An arginine on a loop of the target, a bacterial anti-sigma factor antagonist, offers a binder both a positive charge to pair with and a long side chain to lie against. Our binder is an antibody Fv. All structures and binding effects described here are computed, and none has been measured.

Target sequence: MMFSKTVEGDAIRIEISGQLDSMTAPELRPSFEALLQENPKRIVLDLSGLRLIDSSGVGAIVSLFKQVRAAGGAFEVVGVQGQPRSIFQVLRLDRVFNIA

Starting design: VH: DVQLQESGPSLVKPSQTLSLTCSVTGDSVTSDYWSWIRKFPGNRLEYMGYVSKSGSTYYNPSLKSRISITRDTSKNQYYLDLNSVTTEDTATYYCANFDLDYWGQGTLVTVSA VL: DIVLTQSPATLSVTPGNSVSLSCRASQSVLISLHWYQQKSHESPRLLIKYASERESGIPSRFRGRGRGTRFRLSINSVETEDFGMYFCQQAFTRLFTFGGGTKLEIK

Folding the sequences together gives this model.
């Protein structure tokens, strides 16, 4: 699992790749906490490199989404494909995250 | 189109290392995750592990560090090494991509004294 | 590990009749369940991905359904080319696992 952060204009782009599951989701917690301390105006979560996600991974992303939105920020998910796309569709999160 | 081809010995003695090569054509070995799967006599399939786009690996815990998956980007190949084999490692070995929609033809490896 | 149990182990059918194959998972895999066909001396061929999505080039007589722990593969009007082994595979967890297979044979 790899995490990267890039400032792109008025947005912060977050990339997560590999596998996001109960073994790796806890590794994101410090990074997500640091990101939230910045009080970001807009987050673009790029999941184009994500190959597998489970319920723990979904929970981490949903938690971040809720906290960004509660602080008044915008949040979108891009690039999701394969197994993660099917999971988001089954859980009806594709509309919530504005996934095409 | 992606094509995968296994190569290596068909007979390996117990306690030796089983070494196989997968040649990839139609895609770069750095553009996807690449898998090894084996099929035992009696039709049981076992996922063995993968090498990722970055070169990191995942291995089936049942293989308990006997397994190594590596790659050579200049040859567009990736490899399976399985150490300390026994007759229970007799199987048909397949290379495949991560999504398991492209498979090699398979190669039978017999472990016998 | 997620255990996939396929039933029946063998299914004998006269060409032209329809069949249904079962795959049961030991815990929920949502829809991350795939079906493969393997004929003698061939590699596995992906038929259905994500429980119900036919792979490109797969005849419409193959249909998958299910969610969670119970999945079925249906073949309407079995053709002689359909005989062989059928496997389910889960891709919900990091360690992919396969069912034990169902052999489809001529009656």
């Amino acid at each position: 699992m790899m995490f990267s952060k890039t400032v792109e204009g008025d947005a912060i782009r977050i990339e997560i790749s590999g596998q996001l599951d109960s073994m790796t989701a806890p590794e994101l917690r410090p990074s997500f906490e640091a990101l939230l301390q910045e009080n970001p105006k807009r987050i673009v979560l790029d999941l184009s490199g994500l190959r597998l996600i489970d319920s723990s991974g979904v929970g981490a992303i949903v938690s971040l989404f809720k906290q960004v939105r509660a602080a008044g920020g915008a949040f979108e998910v891009v690039g999701v494909q394969g197994q993660p796309r099917s999971i988001f569709q089954v859980l009806r999160l594709d509309r919530v995250f504005n996934i095409a | 189109d992606v094509q995968l081809q296994e190569s290596g010995p068909s007979l390996v003695k117990p306690s030796q290392t089983l070494s196989l090569t997968c040649s990839v054509t139609g895609d770069s070995v750095t553009s996807d995750y690449w898998s090894w799967i084996r099929k035992f006599p009696g039709n049981r399939l076992e996922y063995m592990g993968y090498v990722s786009k970055s070169g990191s690996t995942y291995y089936n815990p049942s293989l308990k560090s006997r397994i190594s998956i590596t790659r050579d980007t200049s040859k567009n190949q990736y490899y399976l090494d399985l150490n300390s084999v026994t007759t229970e490692d007799t199987a048909t070995y397949y290379c495949a991509n991560f999504d398991l929609d492209y498979w090699g033809q398979g190669t039978l490896v017999t472990v016998s004294a | 590990d997620i255990v996939l149990t396929q039933s029946p182990a063998t299914l004998s059918v006269t060409p032209g009749n329809s069949v249904s194959l079962s795959c049961r998972a030991s815990q929920s895999v949502l829809i991350s369940l795939h079906w493969y066909q393997q004929k003698s001396h061939e590699s596995p061929r992906l038929l259905i991905k994500y429980a119900s999505e036919r792979e490109s080039g797969i005849p419409s007589r193959f249909r998958g359904r299910g969610r969670g722990t119970r999945f079925r593969l249906s073949i309407n009007s079995v053709e002689t080319e359909d005989f062989g082994m059928y496997f389910c595979q889960q891709a919900f967890t990091r360690l992919f696992t396969f069912g034990g297979g169902t052999k489809l044979e001529i009656k």

Numbering runs sequentially along each chain. H: and L: mark the binder's heavy and light chains, and residues without a prefix belong to the target.

That arginine is Arg51. At the start, it forms salt bridges with H:Asp32 and H:Asp99 while H:Tyr33 and H:Phe98 lie against it. H:Tyr50 and L:Arg94 hydrogen-bond to Gln19, and L:Arg94 also pairs with Asp21. Elsewhere, the light chain meets a helical surface bearing Gln83, Ser86, Ile87 and Val90.

## Moving a branch

What does L:Leu30Ile do in CDR-L1?

Prediction: The mutant ranks about level with the start, which remains the running best. Leucine rests on Ile87, whereas isoleucine reaches Val90 too, and H:Phe98 and L:Phe96 settle against Leu52. These added contacts bring no clear gain.

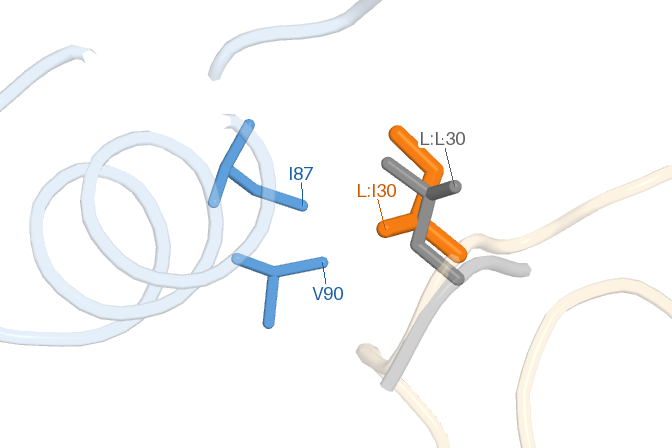
L:Leu30Ile beside Ile87 and Val90, with the old side chain in gray, the new one in orange and target residues in blue. Here and below, any dashes link polar atoms that lie close in one sampled model; the description keeps to bonds found in a majority of the models.

## A hydroxyl in CDR-L3

How does L:Ala91Ser fare?

Prediction: It ranks far worse and is dropped. Alanine hydrogen-bonds to Gln83 through its backbone. Serine could in principle do the same, but the mutant has no reliable pose in which to check.

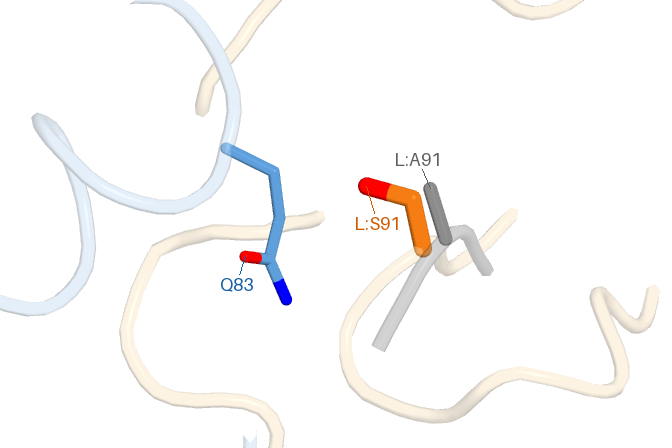
L:Ala91Ser near Gln83.

## Valine and lysine

What happens when L:Ile31Val is combined with L:Phe96Lys?

Prediction: The pair is predicted to boost binding greatly, and this mutant becomes the running best. In CDR-L1, the smaller valine keeps isoleucine's contacts with Ser86 and Val90. In CDR-L3, phenylalanine only grazes Leu52, and lysine makes no lasting contact with the target. The contacts do not explain the gain, and neither mutation can be credited alone.

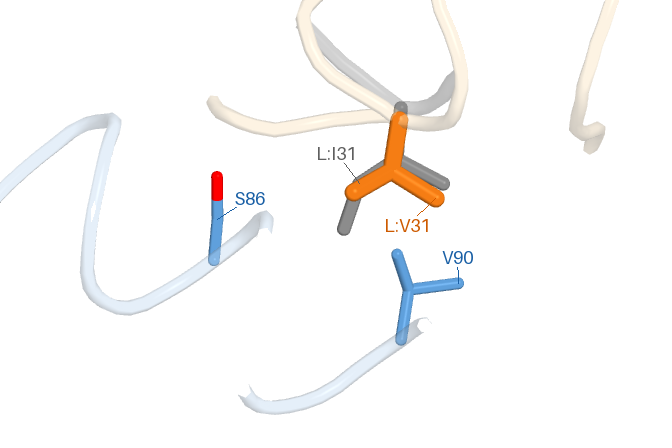
L:Ile31Val beside Ser86 and Val90.

## Serine in a new background

With those mutations in place, what does L:Ala91Ser do?

Prediction: The mutant is predicted to bind more weakly than the running best and is set aside. The backbone hydrogen bond to Gln83 survives, so the cost presumably lies in the side chain. A hydroxyl may be awkward to fit, or to shed water from, where a methyl sits comfortably.

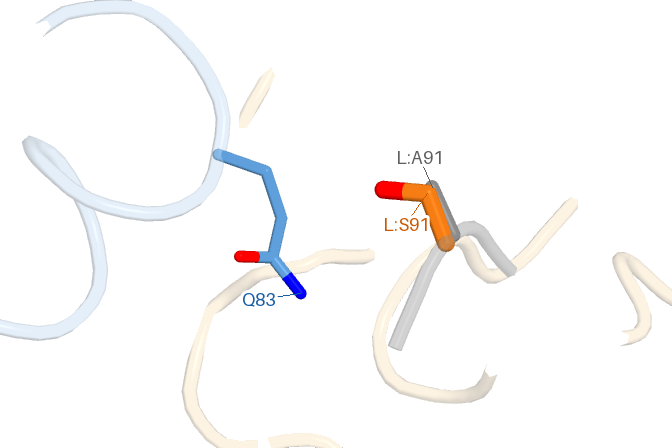
L:Ala91Ser with Gln83.

## Leucine for a ring

How does CDR-L3 respond to L:Phe92Leu?

Prediction: This mutant ranks lower, so phenylalanine stays. The ring lies against Asp54 and Ile87, while leucine merely brushes these and Leu52, Ile53 and Gln83. L:Leu30 also loses its contact with Val90. A broad, flat side chain seems to fill this space between loop and helix better.

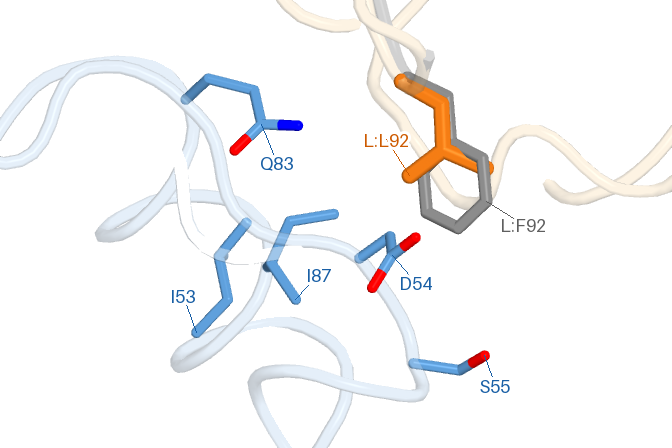
L:Phe92Leu among Ile53, Asp54, Ser55, Gln83 and Ile87.

## Polar side chains beside Arg51

What follows from H:Tyr33Lys together with H:Phe98Ser?

Prediction: Binding is predicted to diminish sharply, and both are discarded. The original rings, in CDR-H1 and CDR-H3, lie against Arg51, and the mutant cannot be placed with confidence. Lysine may repel the arginine and serine may leave it uncovered, but their effects cannot be separated.

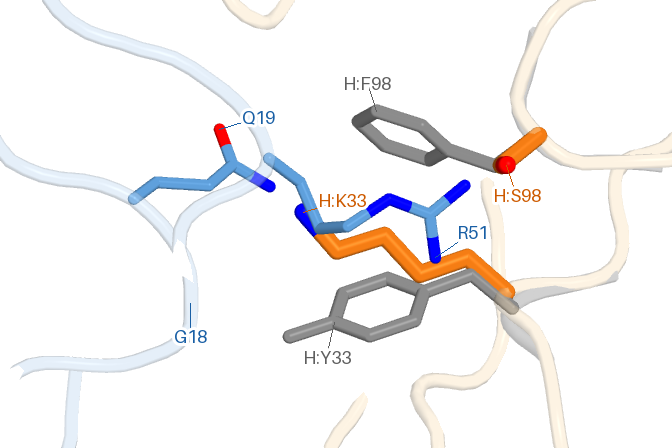
H:Tyr33Lys and H:Phe98Ser, laid onto the earlier design's pose, with Gly18, Gln19 and Arg51.

## Polar neighbours in CDR-L3

Where does L:Ala91Ser with L:Phe92Asn rank?

Prediction: It ranks far lower, leaving the running best unchanged. No dependable pose shows what becomes of the bond to Gln83 or the packing on Asp54 and Ile87. Serine is already unfavorable alone, and the small, polar asparagine is probably a poor substitute for a ring next to Ile87.

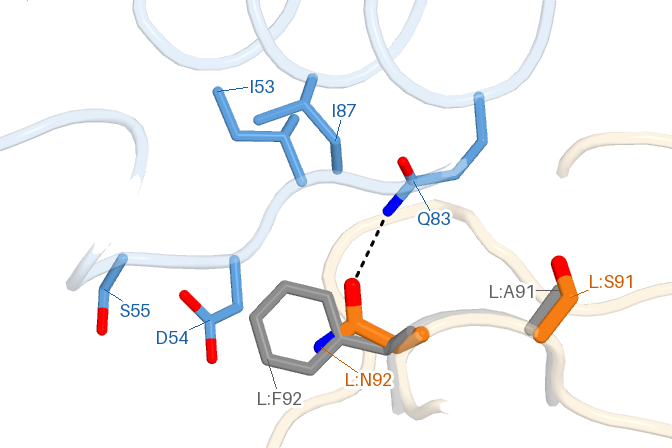
L:Ala91Ser and L:Phe92Asn near Asp54, Gln83 and Ile87.

## A mutation in each chain

What comes of pairing H:Phe98Leu with L:Tyr50Trp?

Prediction: The mutant is predicted to bind much more weakly and is not kept. H:Phe98 lies against Arg51, while L:Tyr50, in CDR-L2, covers Gly82, Gln83 and Ser86 and hydrogen-bonds to the Gln83 backbone. The mutant's pose is uncertain, and either mutation could be responsible.

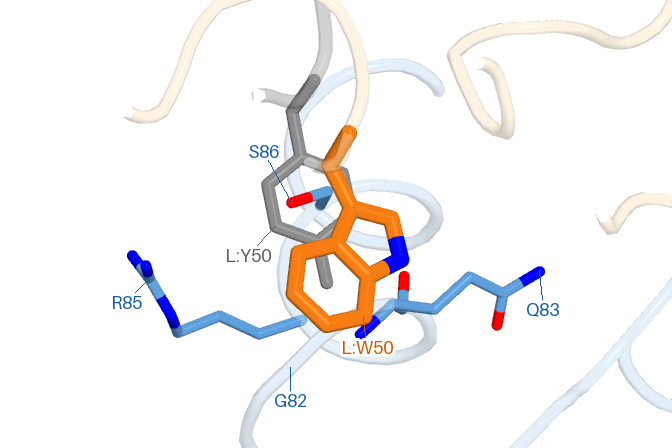
L:Tyr50Trp beside Gly82, Gln83, Arg85 and Ser86.

## Isoleucine and arginine

How does the design take H:Tyr33Ile plus L:Val31Arg?

Prediction: It ranks far worse, and neither mutation is carried forward. No trustworthy pose emerges. Isoleucine removes an aromatic face from Arg51, and arginine puts a long, charged side chain where valine meets Ser86 and Val90. Either could plausibly disturb the fit.

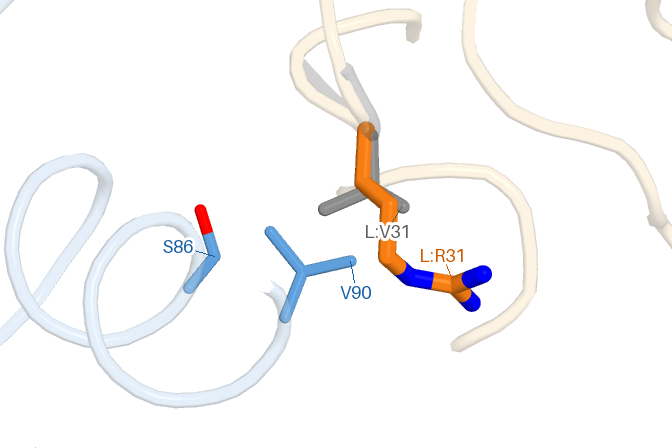
L:Val31Arg, laid onto the earlier design's pose, with Ser86 and Val90.

## Tryptophan alone

What does L:Tyr50Trp do by itself?

Prediction: It is predicted to diminish binding greatly, so tyrosine stays. Again the pose is unresolved. Tryptophan is bulkier and lacks tyrosine's hydroxyl, so it may crowd Gly82 and Ser86 or forfeit the bond to the Gln83 backbone. This mutation suffices for a large loss, which leaves the effect of H:Phe98Leu unknown.

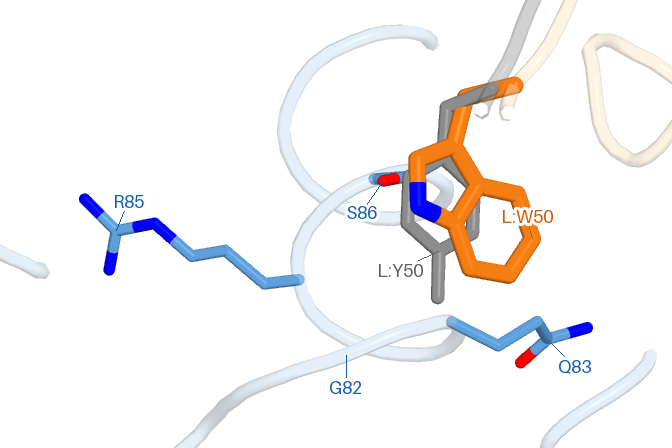
L:Tyr50Trp with Gly82, Gln83, Arg85 and Ser86.

## Both CDR3 loops

What is the effect of H:Phe98Ile with L:Ala91Arg?

Prediction: The pair ranks far lower and is dropped. The mutant has no convincing pose. Isoleucine takes a ring away from Arg51, and arginine may be too large for the position whose backbone meets Gln83, though we cannot apportion the loss.

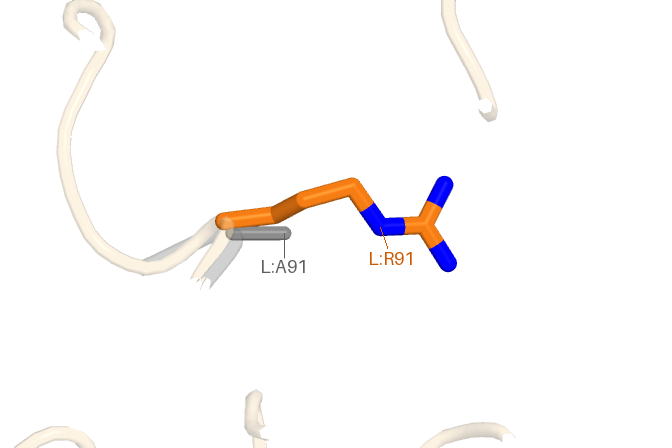
L:Ala91Arg, laid onto the earlier design's pose, with no target residue close enough to be drawn.

## Removing a hydroxyl

How does L:Ser32Ala fare in CDR-L1?

Prediction: The mutant is predicted to bind more tightly and becomes the running best. Serine lightly touches Gln83, Ser86 and Ile87, and alanine only skims Gln83 and Ile87. Nearby, L:Leu30 gains a contact with the target's Leu91. Losing the hydroxyl may let the loop settle closer to the hydrophobic face of the helix.

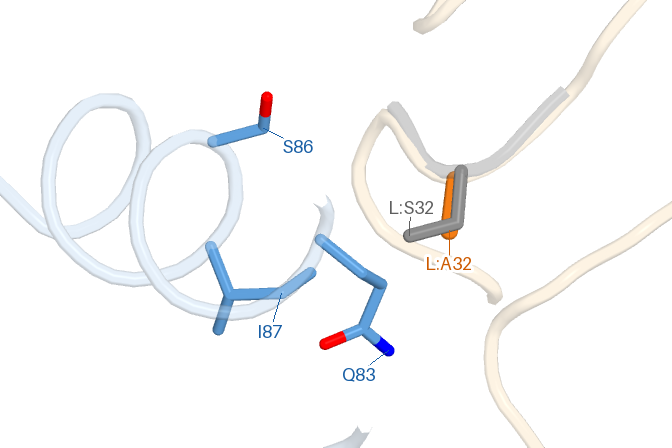
L:Ser32Ala near Gln83, Ser86 and Ile87.

## The branch revisited

With L:Ala32 in place, what does L:Leu30Ile do?

Prediction: It ranks worse, and leucine is retained. Leucine now spans Ile87, Val90 and Leu91, whereas isoleucine keeps Val90 and Leu91 but lets go of Ile87. In the starting design the same swap preserves the Ile87 contact and is neutral, which suggests that its cost depends on how the loop sits.

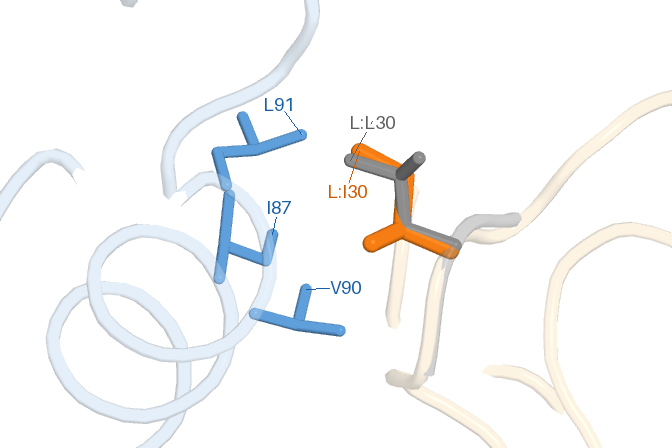
L:Leu30Ile beside Ile87, Val90 and Leu91.

## The ring revisited

And what does L:Phe92Leu do in this background?

Prediction: The mutant is predicted to bind far more weakly, and the running best stands. Phenylalanine lies against Asp54, Ser55 and Ile87, but leucine keeps only Asp54. L:Leu30 also slips off Leu91. As before, removing the ring appears to loosen the neighbouring loop's hold on the helix.

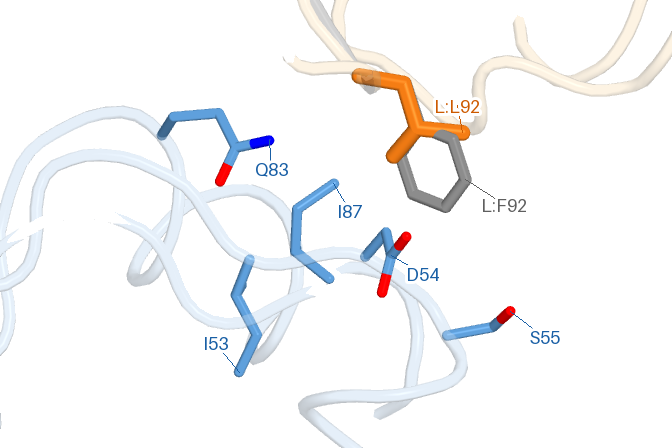
L:Phe92Leu among Ile53, Asp54, Ser55, Gln83 and Ile87.

## Serine with leucine

What happens when L:Ala91Ser accompanies L:Phe92Leu?

Prediction: The mutant ranks lower than the running best and is not adopted. The backbone bond to Gln83 persists, but leucine again holds only Asp54. L:Leu30 loses Val90 and Leu91, and H:Tyr50 no longer lies against Gln19. The contacts do not explain why the drop is milder than with L:Phe92Leu alone.

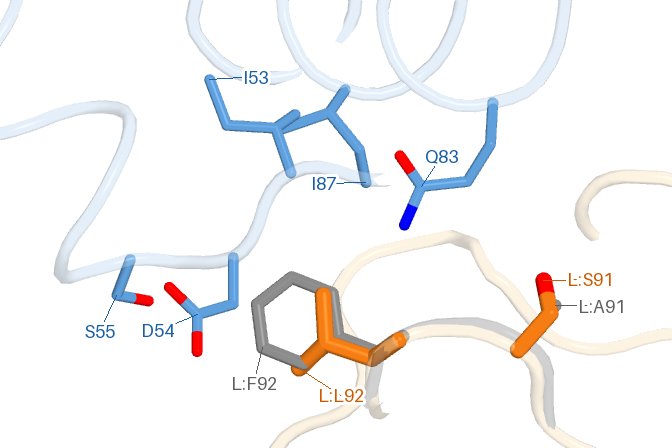
L:Ala91Ser and L:Phe92Leu near Asp54, Ser55, Gln83 and Ile87.

## What the target wants

The best design overall carries L:Ile31Val, L:Ser32Ala and L:Phe96Lys. It ranks far higher than the start, and its modelled interface is moderately confident.

Final design: VH: DVQLQESGPSLVKPSQTLSLTCSVTGDSVTSDYWSWIRKFPGNRLEYMGYVSKSGSTYYNPSLKSRISITRDTSKNQYYLDLNSVTTEDTATYYCANFDLDYWGQGTLVTVSA VL: DIVLTQSPATLSVTPGNSVSLSCRASQSVLVALHWYQQKSHESPRLLIKYASERESGIPSRFRGRGRGTRFRLSINSVETEDFGMYFCQQAFTRLKTFGGGTKLEIK

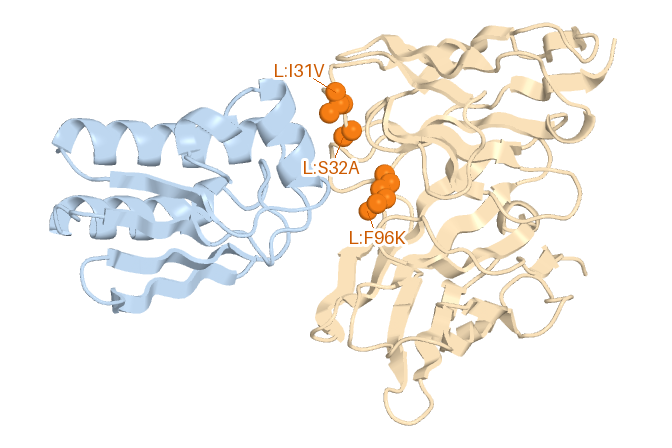
The whole final complex, with the target in pale blue, the binder in pale orange and the side chains that differ from the start as orange spheres.

The predictions favor surrounding Arg51 with acidic side chains at H:32 and H:99 and aromatic rings at H:33 and H:98. The evidence is incomplete, since the aspartates are never varied and the rings change only alongside other mutations. Also untested are H:Tyr50 and L:Arg94, which hold Gln19 and Asp21, and the framework residue L:Arg67, which rests on Val90.

Along the helix, the predictions favor well-fitted, mostly nonpolar side chains: leucine at L:30 across Ile87, Val90 and Leu91, and alanine at L:32 and L:91. Valine at L:31 and lysine at L:96 are supported only as a pair. The site also appears to want particular rings, with tyrosine at L:50 against Gly82, Gln83 and Ser86, and phenylalanine at L:92 bridging Asp54, Ser55 and Ile87. The predictions argue against enlarging L:Tyr50 to tryptophan, trading L:Phe92 for leucine, adding a hydroxyl at L:91 and, less directly, stripping the rings from around Arg51.